# Reading a nanobody interface with flavodoxin

The target was a flavodoxin from Bacillaceae, a small electron-transfer protein, and the binder was a nanobody (VHH).

Target sequence: MKKILIIYASMTGNTEVMAEIIEQSLTEEGLHVTVKEALRTKPKEMLKYDGVLLGAYTYEGGEIGDEFMLFYEDMEQVDLTGKIMAVFGSGDTFYKDTFCVAVDTVTEKLHELGANVVLDGLKVDLVPAGEDEDRCWKFGKDFAEKVKELIPS

Starting nanobody: EVQLVESGGGLVQPGGSLRLSCAASGFPISSRGISWVRQAPGKGLEWIGHISRYGIAGYNPSLKSLVTISRDNSKNTLYLQMNSLRAEDTATYYCATRSEPYEHGSNFEYWGQGTTVTVSS

Predicted complex (target, then binder):
């Protein structure tokens, strides 16, 4: 059974809701999913899973939120070569020039660490509602498809 | 002792509406995320949606037009409002939660006994 880890940080609950929708989508695809908060997760845990999703909210000014920043910094110690990964997160379009920049920043770091980032980053404005719920569901389904394609039974 | 008790199920005609309740005890419902899940006769579990500890709801896209999740912290109660009900919405409806987010696949640690909704013409 393919094992997926979702690691997220959320200040206002927006990214947490995204993570829950994505988890349920992956579960419907027959994957075993573990969801952990970034503050409770050491980056080396990523190596135990077939695929890893990172959820990072963007704080005003384009900064990675504090709860995720510690995890982000500690990732430097982990060799993610070939690890199947993707990034999601919420932001606020009020901050137009820095909307969901944390998703981009984390994605670039994953590339630097050798990860196989298999999907475009999923960026949602505030609460994932309406079409954004569909986007979260599809993101999980697409990630499951990539994991199954790249790690055949 | 974490306990969840669903109520409000019953017989409803197609196109009708129904509000289910989930009374929680042993923890404040604002302290953790809680989900609604259903199981139609002879079918597997289907996740309906979730309300986070922050009060933000997220839904299964296949059901989002039919349901609304809310809560009343003063009554320690979670609600599922269902509208425009169809025969395929006949199921046992559960509320469910976790104590920790460390490992939970599709499995929740705590479940209610369920309340049955029958949609019949």
């Amino acid at each position: 059974m393919k094992k997926i880890l979702i690691i997220y940080a959320s200040m206002t609950g927006n990214t947490e809701v995204m993570a829950e929708i994505i988890e349920q989508s992956l579960t419907e695809e027959g994957l075993h999913v573990t969801v952990k908060e970034a503050l409770r997760t050491k980056p080396k845990e990523m190596l135990k899973y077939d695929g890893v999703l990172l959820g990072a909210y963007t704080y005003e000014g384009g900064e990675i939120g504090d709860e995720f920043m510690l995890f982000y910094e500690d990732m430097e110690q982990v060799d993610l070569t070939g690890k199947i990964m993707a990034v999601f997160g919420s932001g606020d379009t009020f901050y137009k020039d820095t909307f969901c920049v944390a998703v981009d920043t984390v994605t670039e770091k994953l590339h630097e660490l050798g990860a196989n980032v298999v999907l475009d980053g999923l960026k949602v404005d505030l609460v994932p509602a309406g079409e954004d719920e569909d986007r979260c569901w599809k993101f999980g389904k697409d990630f499951a498809e990539k994991v199954k394609e790249l790690i055949p039974s | 002792e974490v306990q969840l008790v669903e109520s409000g199920g019953g017989l409803v005609q197609p196109g009708g509406s129904l509000r289910l309740s989930c009374a929680a005890s042993g923890f404040p419902i604002s302290s953790r995320g809680i989900s609604w899940v259903r199981q139609a006769p002879g079918k597997g579990l289907e996740w309906i949606g979730h309300i986070s500890r922050y009060g933000i709801a997220g839904y299964n896209p296949s059901l989002k037009s039919l349901v609304t999740i809310s809560r009343d912290n003063s009554k320690n109660t979670l609600y599922l409002q269902m509208n425009s009900l169809r025969a395929e919405d006949t199921a046992t409806y559960y509320c469910a939660t976790r104590s920790e987010p460390y490992e939970h696949g599709s499995n929740f640690e705590y479940w209610g006994q369920g309340t049955t909704v029958t949609v019949s013409s």

The site centred on the target helix carrying Glu16, Val17, Glu20, Ile21 and Glu23. Around it lay a loop at Met11 to Gly13, a strand from His32 to Glu37, a loop bearing Val127, and a second helix with Glu133, Asp134 and Trp137. The nanobody met this acidic surface mainly through its framework and two binding loops, CDR2 and CDR3.

Residues are numbered sequentially along each chain, without an antibody numbering scheme. All structures and effects on binding described here were computed, and none was measured in a laboratory.

## 1. Serine 52 to threonine

Changing serine 52 to threonine in CDR2 was predicted to improve binding. Serine had only grazed the target's Glu16 and Val17, whereas threonine packed against both. Its extra methyl group probably filled a small gap beside the helix. The change entered the working design.

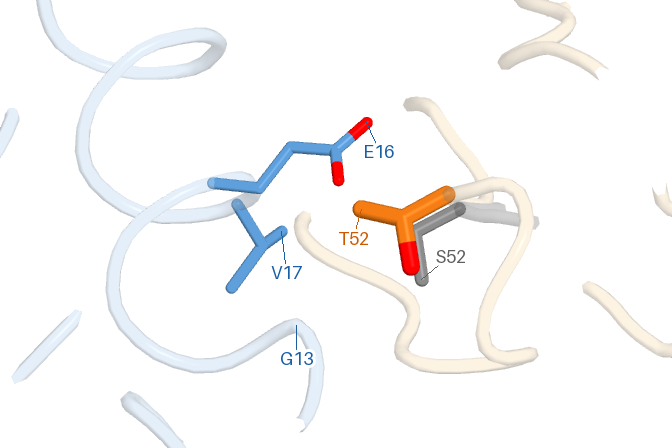
Serine 52 to threonine near target Gly13, Glu16 and Val17, with the old side chain gray, the new one orange and target residues blue. In every panel, a dashed line is a polar contact in that particular model; the text follows the consensus of the predictions, so the two can differ.

## 2. Isoleucine 56 to valine

The variant changing isoleucine 56 to valine, also in CDR2, ranked better and was carried forward. Both side chains rested against the target's Gly13, Val17 and Val127, so the contacts did not explain the gain. The smaller valine may have fitted the same space more comfortably.

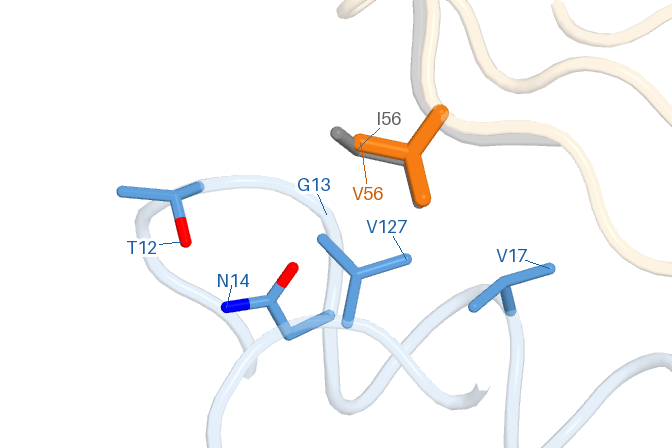
Isoleucine 56 to valine beside target Gly13, Val17 and Val127.

## 3. Tyrosine 54 to leucine and valine 56 to isoleucine

Changing tyrosine 54 to leucine together with valine 56 to isoleucine ranked far lower. Tyrosine had covered the target's Thr12 and Gly13, but leucine reached only Thr12, and the binder's His104 lost its hydrogen bond to target Glu23. Isoleucine kept valine's contacts, though it had already ranked below valine. Leucine's share of the loss could not be separated, and neither change was kept.

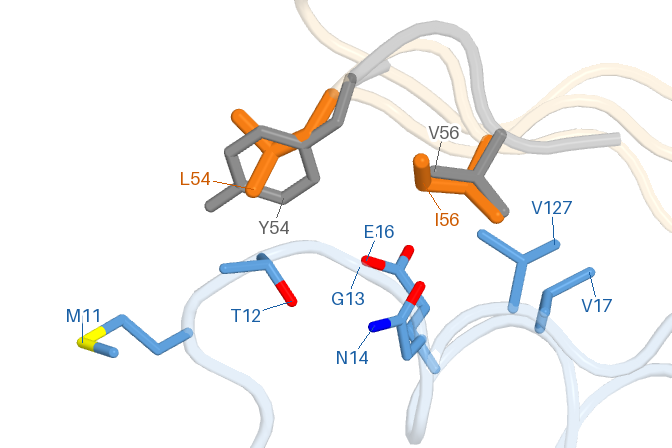
Tyrosine 54 to leucine and valine 56 to isoleucine near target Thr12, Gly13, Val17 and Val127.

## 4. Proline 101 to glycine

In CDR3, changing proline 101 to glycine gave a variant predicted to bind better. Proline had brushed the target's Tyr8 and Glu37, and glycine brushed only Glu37, but the neighbouring binder residue Tyr102 gained a hydrogen bond to target Arg40. A more flexible backbone may have let the loop settle. Glycine joined the working design.

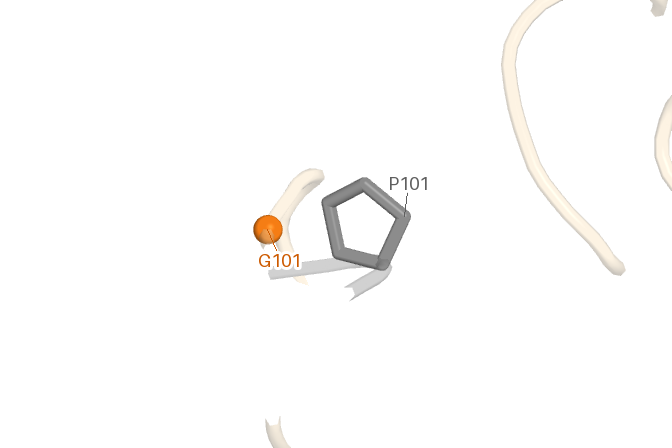
Proline 101 to glycine, with no target residue near enough to be drawn.

## 5. Histidine 104 to tyrosine

Changing histidine 104 to tyrosine in CDR3 was predicted to impair binding severely. The backbone hydrogen bond and packing with target Val35 survived, but the side chain's hydrogen bond moved from target Glu23 to Glu20. The longer tyrosine was perhaps poorly sized for the space between strand and helix. Histidine stayed.

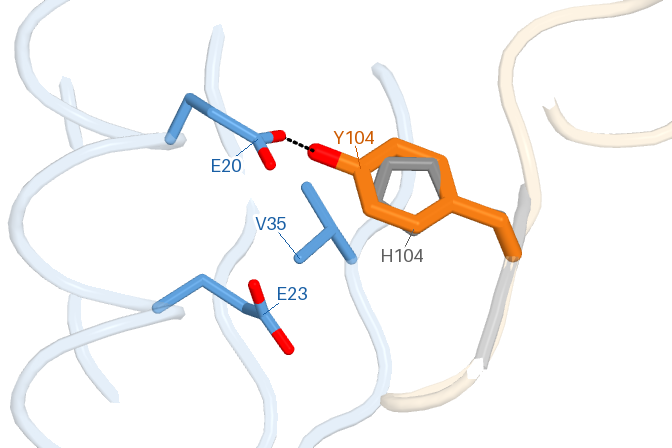
Histidine 104 to tyrosine among target Glu20, Glu23 and Val35.

## 6. Histidine 50 to lysine

With histidine 50 changed to lysine in CDR2, the design ranked far worse. Lysine kept histidine's packing on target Glu20 and added salt bridges to Glu16 and Glu20, while the binder's Trp47 gained contact with Glu20. However, CDR3 lost the hydrogen bonds from Tyr102 to target Arg40 and from His104 to target Glu23. Attractive local charge pairs may have come at the expense of the wider fit.

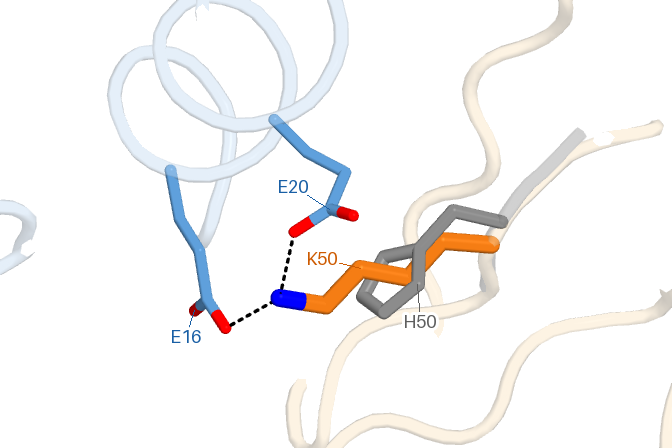
Histidine 50 to lysine facing target Glu16 and Glu20.

## 7. Histidine 50 to valine

Changing histidine 50 to valine ranked lower than the working design. Valine still lay against target Glu20, and the binder's Tyr54 gained contact with target Glu16, but the binder's Arg98 lost its salt bridge to Glu20. Histidine was retained, apparently supporting the surrounding polar contacts better than either replacement.

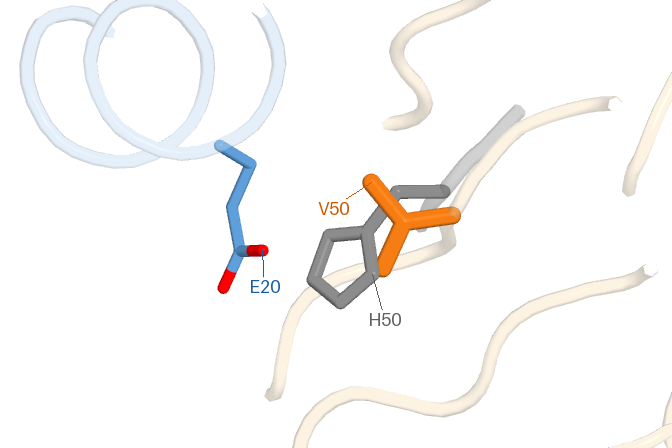
Histidine 50 to valine next to target Glu20.

## 8. Threonine 52 to glutamine

The variant changing threonine 52 to glutamine was predicted to bind much worse. Threonine had sat against the target's Glu16 and Val17, but with glutamine the complex could not be modelled reliably. The longer side chain probably lacked room, and threonine remained.

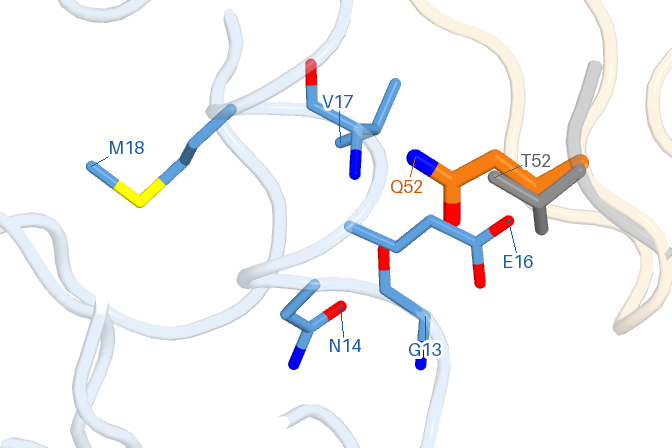
Threonine 52 to glutamine, overlaid on the working design's pose, near target Gly13, Glu16 and Val17.

## 9. Serine 106 to phenylalanine

Changing serine 106 to phenylalanine in CDR3 ranked far lower and was set aside. Serine had hydrogen-bonded to the backbone of target Val33 through both its own backbone and its hydroxyl. Phenylalanine lay against target Thr27 instead, and the binder's Tyr102 lost its hydrogen bond to target Arg40. The bulky ring may have displaced the loop.

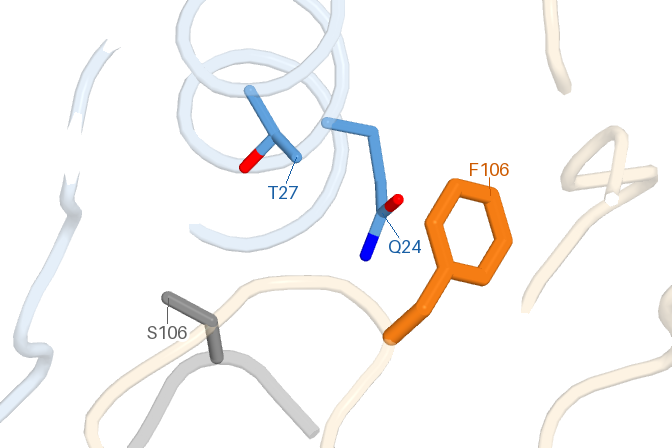
Serine 106 to phenylalanine near target Gln24 and Thr27, with the earlier binder overlaid on the new pose.

## 10. Serine 35 to arginine

Predicted binding was greatly impaired by changing serine 35 to arginine in CDR1. Serine had made only glancing contact with target Glu20, and the variant yielded no dependable placement. Although arginine complements an acidic surface in charge, it was plausibly too large here. Serine stayed.

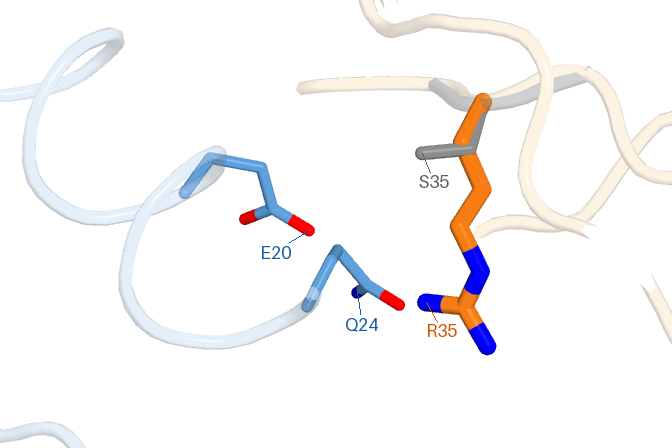
Serine 35 to arginine, overlaid on the working design's pose, near target Glu20 and Gln24.

## 11. Glycine 58 to asparagine

Changing glycine 58 to asparagine in CDR2 ranked much worse. Glycine had lain just within reach of the target's Val17, Ile21 and Glu133, while the variant's pose was too uncertain to interpret. Such a close approach may have left little space for a side chain, and glycine was kept.

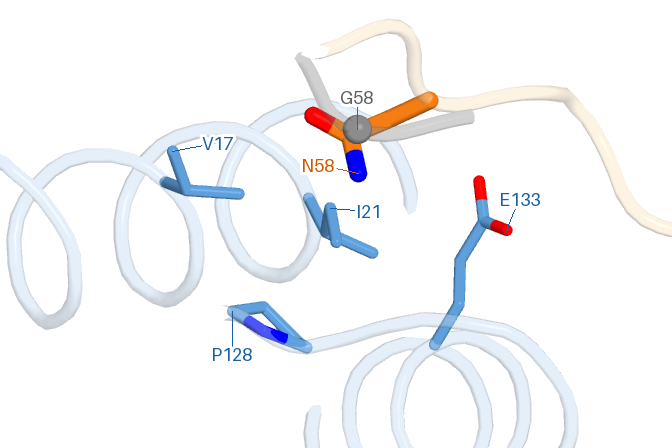
Glycine 58 to asparagine near target Val17, Ile21, Pro128 and Glu133.

## 12. Arginine 53 to lysine

With arginine 53 changed to lysine in CDR2, the nanobody was predicted to bind worse. Arginine had formed a salt bridge with target Glu37, whereas lysine merely skimmed target Glu16. Both are positive, so arginine's reach and broad charged tip probably mattered. Arginine remained.

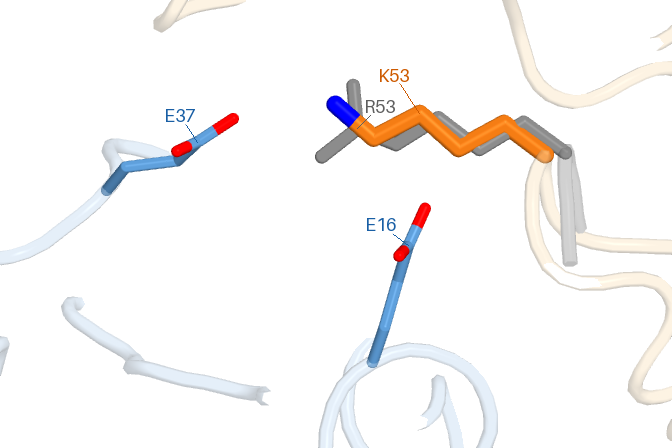
Arginine 53 to lysine with target Glu16 and Glu37.

## 13. Tyrosine 54 to aspartate and tyrosine 59 to threonine

Together, changing tyrosine 54 to aspartate and tyrosine 59 to threonine in CDR2 ranked higher. Aspartate preserved the packing on target Thr12 and Gly13, although it brought a negative charge near target Glu16. Threonine kept the backbone hydrogen bond to target Glu133 and replaced tyrosine's packing there with a side-chain hydrogen bond. That bond may have offset the repulsion, but neither change was tested alone. Both entered the working design.

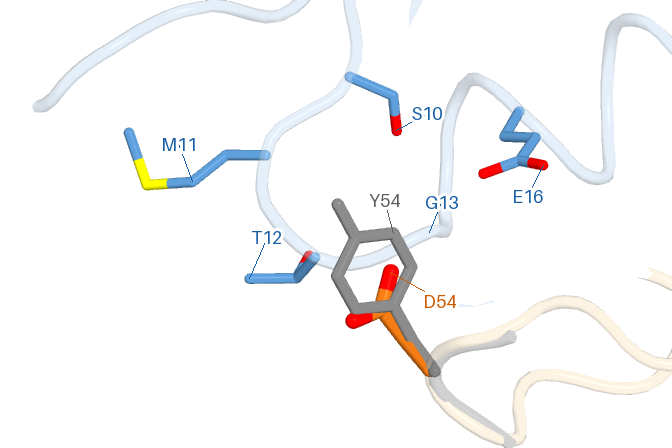
Tyrosine 54 to aspartate beside target Thr12, Gly13 and Glu16.

## 14. Serine 106 to alanine

Changing serine 106 to alanine left the ranking essentially unchanged. Alanine gave up the hydrogen bonds to target Val33, but made a backbone hydrogen bond to target Glu23 and packed against Glu23 and Thr27. The new contacts seemed to compensate for the old. The working design kept serine.

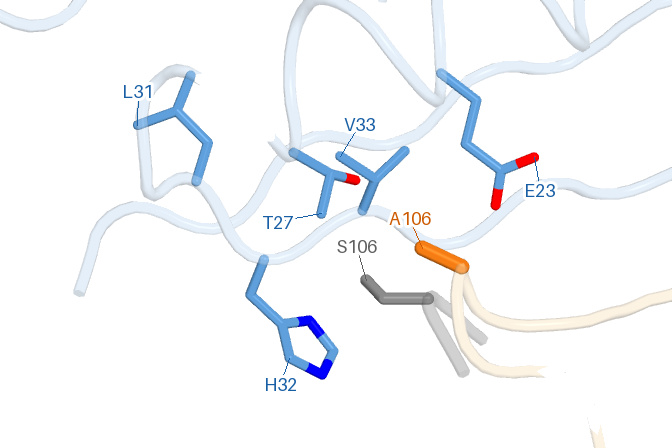
Serine 106 to alanine near target Glu23, Thr27 and Val33.

## 15. Valine 56 to histidine

Changing valine 56 to histidine was predicted to impair binding sharply. Valine had nestled among the target's Gly13, Val17 and Val127, and no trustworthy arrangement emerged with histidine. A larger, polar ring probably suited this nonpolar recess poorly. Valine stayed.

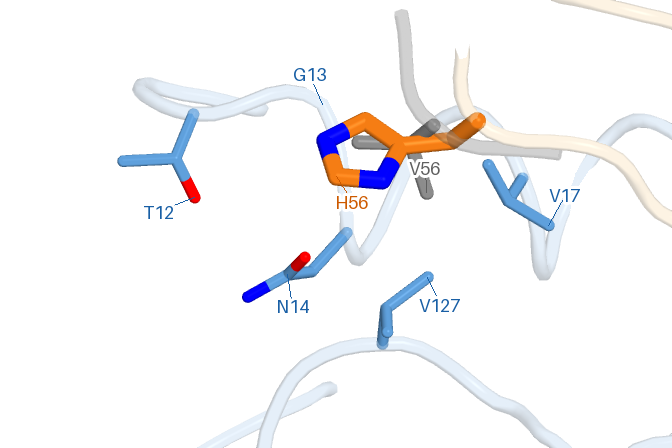
Valine 56 to histidine among target Gly13, Val17 and Val127.

## 16. Threonine 52 to leucine

The variant changing threonine 52 to leucine ranked far worse and was not kept. Threonine had packed against target Glu16 and Val17, but the leucine variant could not be placed with confidence. Since polar glutamine and nonpolar leucine fared alike, size was the likely limit.

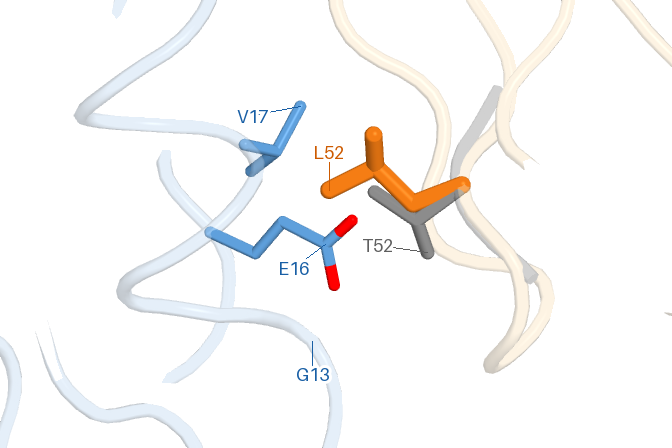
Threonine 52 to leucine, overlaid on the working design's pose, near target Gly13, Glu16 and Val17.

## The final design

Variant 13 was the best overall, ranking far above the start with a confidently predicted interface. It combined serine 52 to threonine, tyrosine 54 to aspartate, isoleucine 56 to valine, tyrosine 59 to threonine and proline 101 to glycine.

Final nanobody: EVQLVESGGGLVQPGGSLRLSCAASGFPISSRGISWVRQAPGKGLEWIGHITRDGVAGTNPSLKSLVTISRDNSKNTLYLQMNSLRAEDTATYYCATRSEGYEHGSNFEYWGQGTTVTVSS

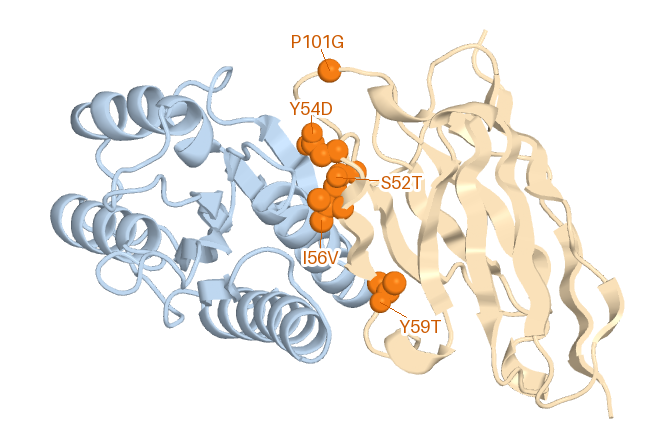
The final complex, with the target pale blue, the binder pale orange and side chains that differ from the start as orange spheres.

## What this target wants from a binder

The predictions favored compact binder residues around target Val17: threonine at 52, valine at 56 and glycine at 58. Asp54 and Thr59 were favored as a pair. In CDR3, they favored flexible Gly101, His104 linking target Glu23 and Val35, and a small residue, serine or alanine, at 106.

The target's acidic surface was met by well-placed positive charges, with binder Arg53 pairing with Glu16 and Glu37, Arg98 with Glu20 and Glu23, and Lys64 with Asp134. Histidine was preferred at binder position 50, against target Glu20. The framework's Trp47, Asn60 and Pro61 covered target Trp137, though these, like Arg98 and Lys64, were never varied.

The predictions argued against larger side chains at binder positions 35, 52, 56, 58 and 104, and against a bulky ring at 106. They also argued against adding positive charge merely because the target was acidic, since even new salt bridges accompanied a far lower ranking when contacts elsewhere were lost.